A binder for this site on profilin from Salmonella enterica has to cover two kinds of surface at once: strands carrying greasy side chains alongside lysines, and a loop that mixes hydrophobic residues with serine and aspartates. All structures and effects on binding described here were computed, and none was measured.

Target sequence: MQHVDIRSQIITGAWEIDSDMKFCELHGDVAEVFNDATKSFVGVKYSPVLYVGKQVVSGCNYMFVCKQILSTEHKDTHVVKMVVYKPVAGKAEILSVEQLL

Starting minibinder, 93 residues: MKEKFKKMFKAVQLSEKEAEKLAERVAKKFKGKDLKKIPKEEVIDYLLLKGIIQLLNILIAKGPGKKEKEKMKKNIKEFSKFVKEFEKKYLNN

Structure prediction before any mutation:
């Protein structure tokens, strides 16, 4: 039990940081998750800056830093940290958005 | 200034201690500079890349696999080009 708990905490409870971080660019499957979670908003667009890592749960949580661009005259822009949950089956959904700047 | 930098560095998953240390170091580089003269987008990119570089160095020290380590080193090299240019252009380095 303790061995399984420790391994679960390292794999499922801890964030696996992406070793191949790209700046302002997402790789294939991560891009699909991000787009699925973010494409349907009205009045705001999310532009990815960084995929930080993933956390295995029953599906996966994905952590991003992105630009939040408001559909205002001045295109007001914030930097946010976003966590997206992708279930084993179904649509990815945003769990949290934290404004950084 | 330092607290906003620290928040950015924690967002890229530096520990509280590492984020604090980097924020202090970076804030010193901005001392006496007029931030209004620097494009906001470039400051944001600089802070994020500075934090990412530090995180990757920490992860490399923890002994990842050979392929992962080489990817991290390659990324550090690429990100450092932007960081160096930013510092030279705006921070007198």
């Amino acid at each position: 039990m303790q061995h399984v708990d420790i391994r679960s905490q390292i794999i499922t409870g801890a964030w696996e940081i992406d070793s191949d971080m790209k700046f302002c660019e997402l790789h294939g499957d991560v891009a699909e998750v991000f787009n699925d979670a973010t494409k349907s908003f009205v009045g705001v667009k999310y532009s990815p800056v960084l995929y930080v890592g993933k956390q295995v749960v029953s599906g996966c949580n994905y952590m991003f830093v992105c630009k939040q661009i408001l559909s205002t005259e001045h295109k007001d822009t914030h930097v946010v940290k976003m966590v997206v949950y992708k279930p084993v089956a179904g649509k990815a959904e945003i769990l949290s958005v934290e404004q950084l700047l | 200034m330092k607290e906003k930098f620290k928040k950015m560095f924690k967002a890229v998953q530096l520990s509280e201690k590492e984020a604090e240390k980097l924020a202090e170091r970076v804030a010193k580089k901005f001392k006496g500079k007029d931030l209004k003269k620097i494009p906001k987008e470039e400051v944001i990119d600089y802070l994020l890349l500075k934090g990412i570089i530090q995180l990757l160095n920490i992860l490399i020290a923890k002994g990842p696999g050979k392929k992962e380590k080489e990817k991290m080193k390659k990324n550090i090299k690429e990100f450092s080009k932007f960081v160096k240019e930013f510092e030279k252009k705006y921070l007198n380095n």

In the starting model, binder helix 1 lay against target L100 and L101, helix 3 ran across the strands and target F23, and helix 4 met the loop around target S19.

Trial 1 made M72→K in helix 4, where the methionine rested on target S19. Adding this mutation was predicted to leave binding about the same. The lysine only grazed S19, while binder K71 gained a salt bridge to target D20, so small gains and losses may have cancelled. The starting sequence remained the working design.

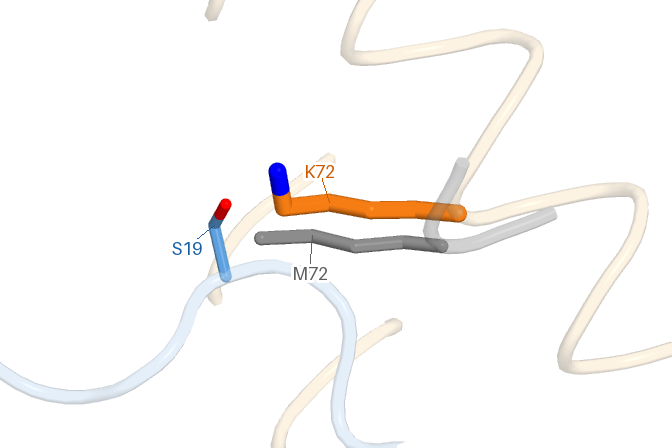
M72→K beside target S19, with the old side chain gray, the new one orange and the target's residues blue. Dashes in these pictures mark polar contacts in a single prediction; a bond that most other predictions lack is treated as absent in the text.

Trial 2 changed helix 3 by D45→E and L55→G. The aspartate had lain against target F23, and the leucine had brushed target I17 and M21. What followed was a large predicted impairment, and both were dropped. The variant could not be placed reliably on the target. Glycine may have loosened the helix, though neither mutation was tested alone.

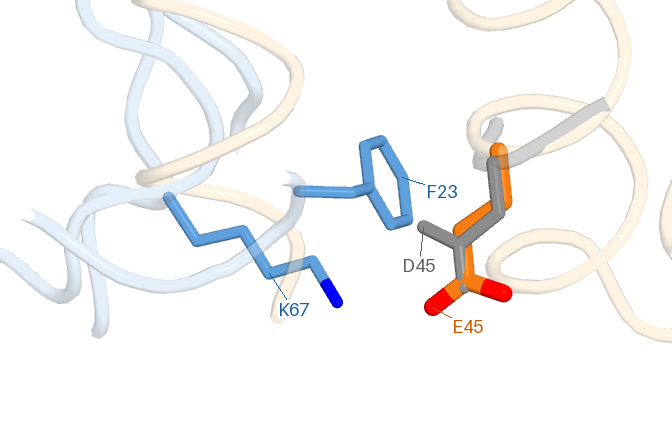
D45→E with target F23 and K67, the variant laid onto the earlier design's pose.

Trial 3 put K7→W and A11→W into helix 1. Both old residues touched target L100, and the lysine also hydrogen-bonded to the backbone of target Q99. Predicted affinity came out far behind the working design, which was kept. No dependable binding mode emerged, perhaps because two indole rings were too bulky to lie against the strands.

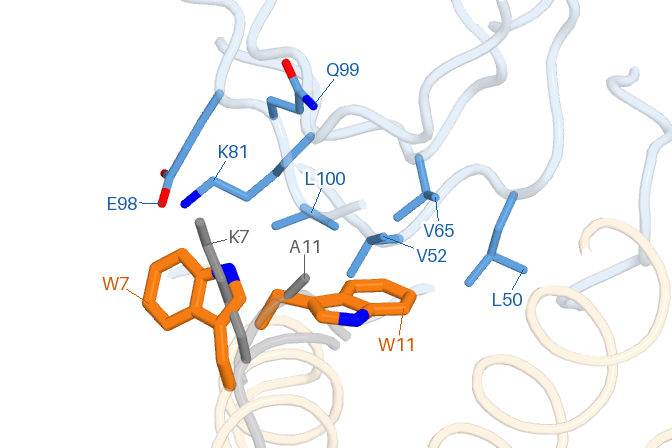
A11→W and K7→W among target L50, V52, V65, K81, E98, Q99 and L100.

Trial 4 paired A11→V, at the contact with target L100, with L59→M, where helix 3 met target I17. The computed outcome for engagement was a loss, and the pair was set aside. The model was too uncertain to supply contacts that might explain it.

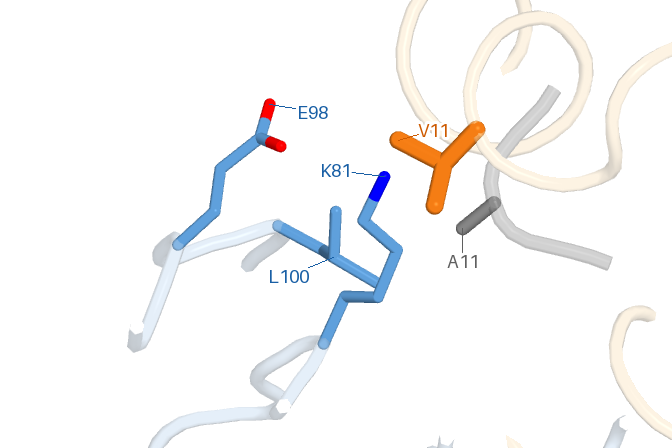
A11→V with target K81, E98 and L100, the variant laid onto the earlier design's pose.

Trial 5 combined V12→L and N75→L. The valine, in helix 1, had skimmed target L50 and V52, and the asparagine, in helix 4, had hydrogen-bonded to the backbone of target S19 and M21. After these mutations, predicted affinity was lower, and neither was kept. The binder's placement was unresolved. A leucine side chain cannot make those hydrogen bonds, which may have contributed.

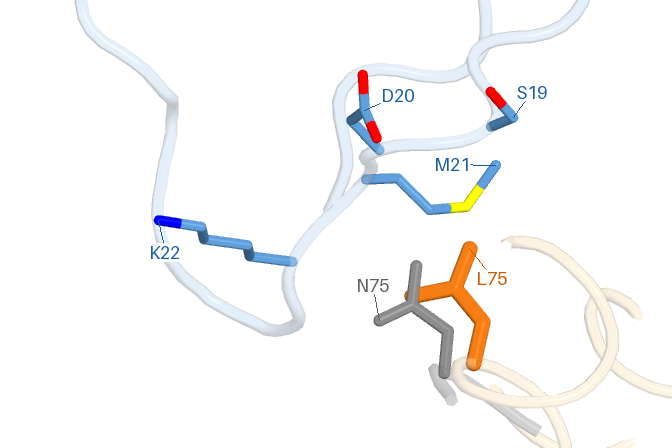
N75→L beside target S19, D20, M21 and K22.

Trial 6 made L56→F in helix 3, where the leucine had no consistent target contact. Adding it was predicted to make binding much tighter, and the variant became the working design. The phenylalanine lay against target S19 and M21, and binder L48 gained contact with target L50. The ring probably bridged a gap to the loop that leucine was too short to fill.

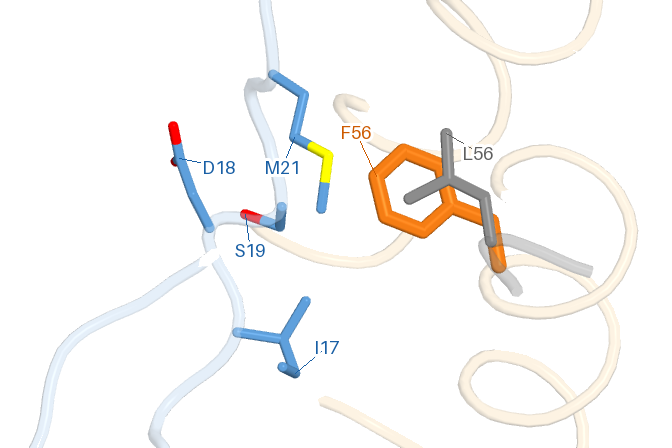
L56→F with target I17, D18, S19 and M21.

Trial 7 changed the binder by A11→V, beside target L100, and E41→W, where the helix 3 glutamate formed a salt bridge with target K67. A severe impairment of modelled binding followed, and both were discarded. The valine still touched L100, and the tryptophan spread over target K67, T77 and V79. That packing may not have repaid the lost charge pair, although the valine could share the blame.

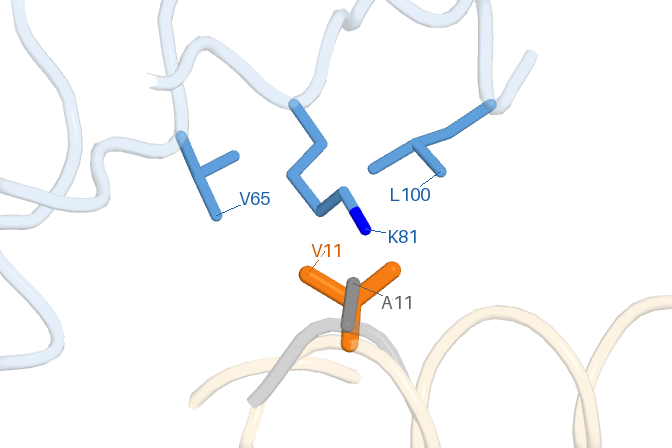
A11→V with target V65, K81 and L100.

Trial 8 made K4→P, where helix 1 touched target L101, and F56→L, at the contact with target S19 and M21. Set against the working design, computed affinity fell far behind, so neither was retained. The proline hardly reached L101, and the leucine only brushed S19. Removing the ring was the likely cause, given trial 6, though the proline's share was not isolated.

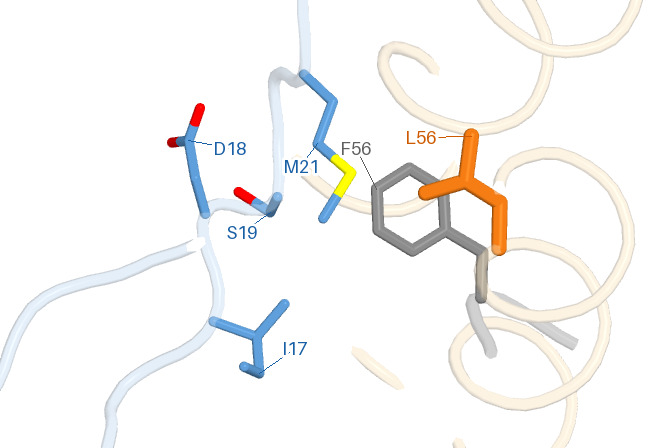
F56→L with target I17, D18, S19 and M21.

Trial 9 tested L55→F alone, replacing a leucine that grazed target I17. The predicted outcome was a loss of engagement, and leucine stayed. The ring settled against target I17 and M21, while binder I44, L48 and L59 lost contact with target L101, L50 and I17, respectively. In this pose, the extra bulk may have disturbed the seating of helix 3.

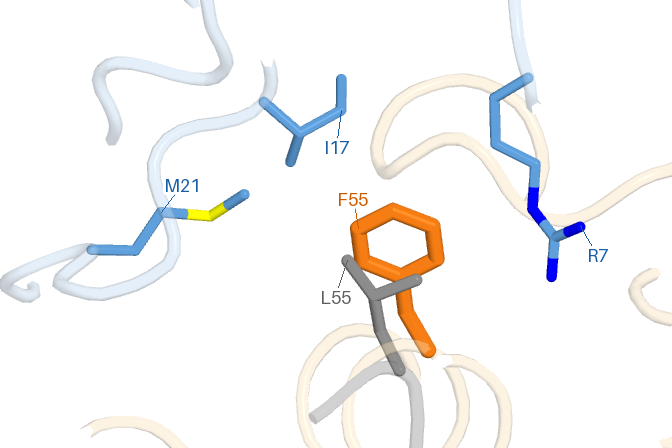
L55→F with the target's R7, I17 and M21.

Trial 10 joined K7→R to A27→E. The lysine had touched target E98 and L100 and hydrogen-bonded to the Q99 backbone, while the alanine, in helix 2, had no lasting target contact. Afterwards, predicted affinity was higher, and both entered the working design. The arginine hydrogen-bonded to the backbone of target L100, and binder K40 gained a hydrogen bond to that of target T77. Arginine's reach and extra donors may suit this strand, but an indirect effect of the glutamate could not be excluded.

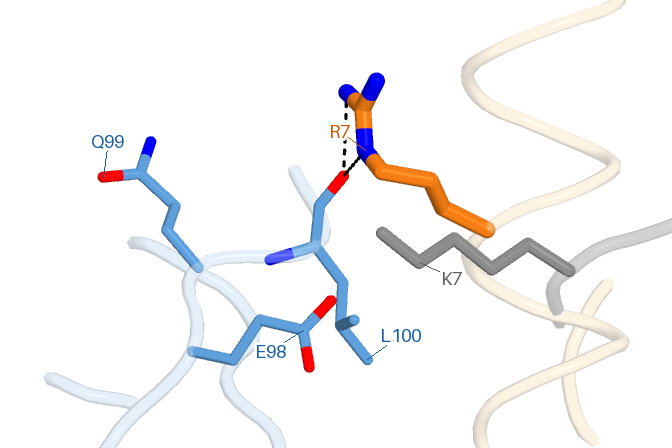
K7→R beside target E98, Q99 and L100.

Trial 11 combined K4→P, at the contact with target L101, and L55→F, where leucine lightly touched target I17. Adding the pair was predicted to make binding much weaker, and it was dropped. The proline skimmed target L100 and L101. The ring met target I17 and M21 as binder I52 lost M21, suggesting that it displaced existing packing, though this alone did not explain so large a loss.

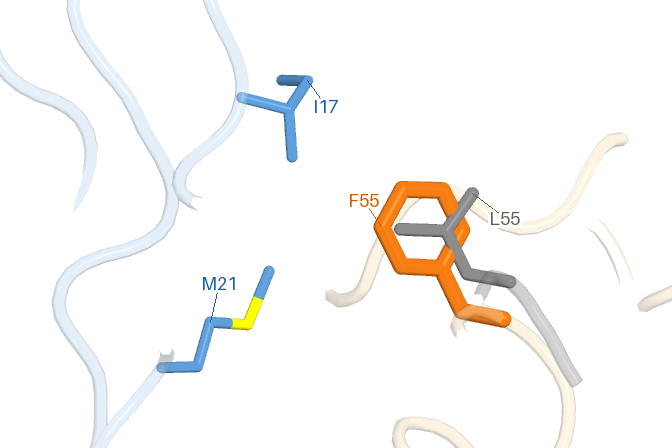
L55→F with target I17 and M21.

Trial 12 changed the same working design by L55→F only, again at the light contact with target I17. What followed was a large computed impairment, and the working design stood. The ring lay on target I17 and M21, while binder L48 lost target L50 and binder N75 lost target D20. In these surroundings the phenylalanine appeared costly even without the proline.

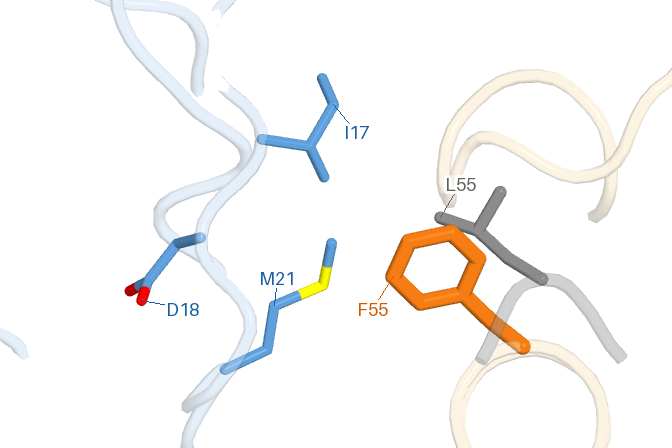
L55→F with target I17, D18 and M21.

Trial 13 made A11→Y and K71→F. The alanine had sat against target K81 and L100, and the lysine against target D20. Predicted affinity came out far behind the working design, and both were rejected. No trustworthy pose was found. Tyrosine may have crowded the strands, and phenylalanine removed a positive charge beside an aspartate.

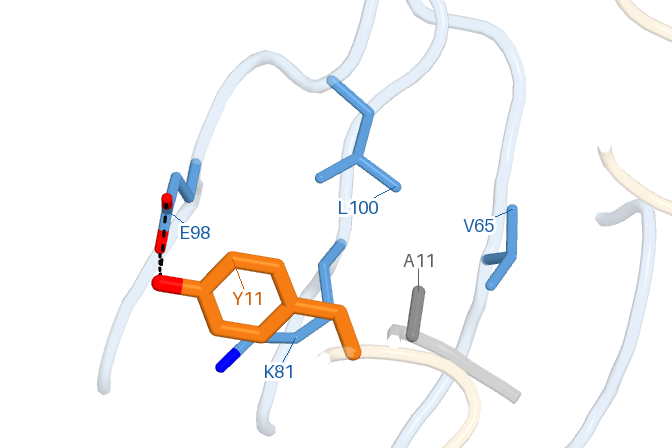
A11→Y with target V65, K81, E98 and L100.

Trial 14 made Q13→I in the loop after helix 1, where glutamine touched target I17 and M63. The modelled outcome was a heavy loss of engagement, so glutamine stayed. Isoleucine kept both contacts and added target T12 and V52, but binder K71 lost target D20 and binder N75 lost its hydrogen bond to the target M21 backbone. The branched side chain may have gained local packing at the expense of helix 4's fit.

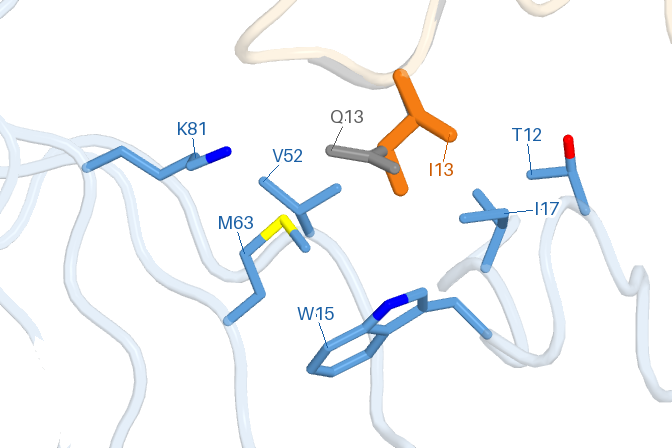
Q13→I among target T12, W15, I17, V52, M63 and K81.

Trial 15 brought together A11→D, K40→R, L47→A and L49→I. In that order, the old residues had touched target K81 and L100, hydrogen-bonded to the target T77 backbone, brushed target L101 and rested on target F23. After these mutations, predicted affinity was far lower, and none was kept. The complex was too uncertain to interpret, though burying a carboxylate beside L100 was one plausible cost.

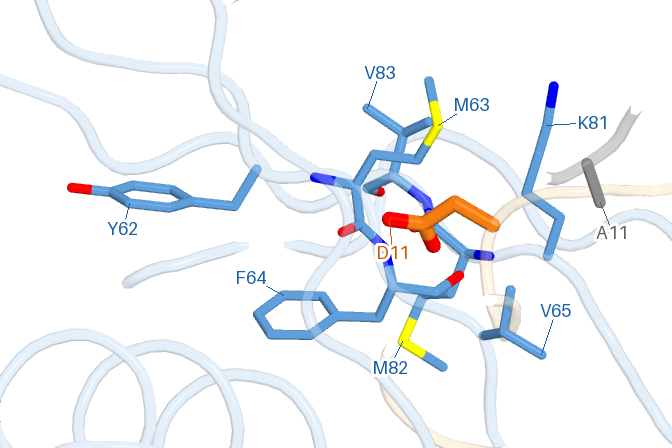
A11→D with target residues including M63, V65 and K81, the variant laid onto the earlier design's pose.

Trial 16 combined K4→P, L55→F, M72→R and F82→K. Binder K4 had touched target L101, L55 had grazed target I17, M72 had rested on target S19, and F82, in helix 4, had no regular target contact. Adding all four was predicted to make binding tighter, and they entered the working design. The pose shifted. The arginine hydrogen-bonded to the side chain and backbone of target S19 and formed a salt bridge with target D20. Binder F55 covered target I17, S19 and M21, while P4 skimmed target L100 and L101, and K82 made no consistent contact. Only M72→R and F82→K separated this variant from trial 11, so together they accounted for the reversal. Arginine seemed the likelier cause, perhaps holding the loop in a pose that accommodated the ring, but it was never tested alone.

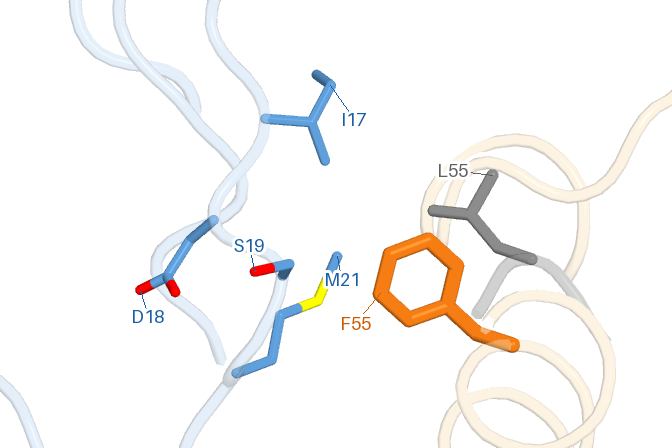
L55→F with target I17, D18, S19 and M21.

That variant was the best overall, with a confidently modelled interface and predicted binding far better than the start's. It carried K4→P, K7→R, A27→E, L55→F, L56→F, M72→R and F82→K.

Final sequence: MKEPFKRMFKAVQLSEKEAEKLAERVEKKFKGKDLKKIPKEEVIDYLLLKGIIQFFNILIAKGPGKKEKEKRKKNIKEFSKKVKEFEKKYLNN

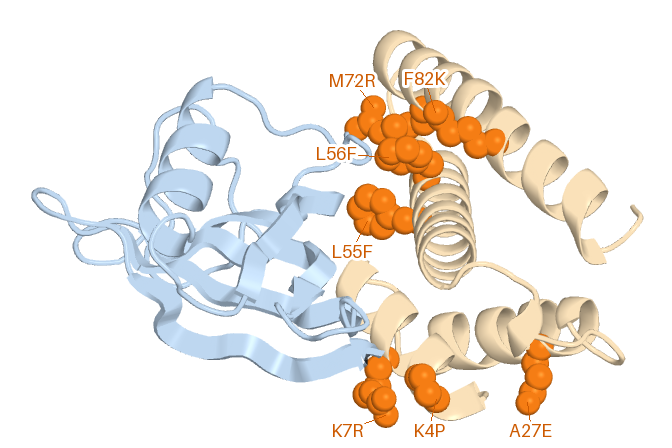
The whole final complex, with the target pale blue, the binder pale orange and side chains that differ from the start as orange spheres.

The predictions favored a hydrophobic helix 3 flanked by polar anchors. Binder I44, L48, L49 and I52 covered target V79, V49, V65, F23 and L50, while the acidic E41 and D45 paired with target K67. Binder M8 lay on target V79 and L101, and binder R7 and K40 hydrogen-bonded to the target backbone. At the target loop, the clearest single gain came from an aromatic ring at binder position 56. Basic residues at binder 71 and 72 complemented target D20, with arginine at 72 making bonds that lysine had not.

The predictions argued against isoleucine at binder position 13, and against phenylalanine at 55 without the accompanying helix 4 mutations, even though both added local contacts. More tentatively, since these changes always came with others, they favored keeping a small alanine at 11, avoiding glycine at 55, and not trading the binder's polar E41, K71 or N75 for hydrophobic side chains.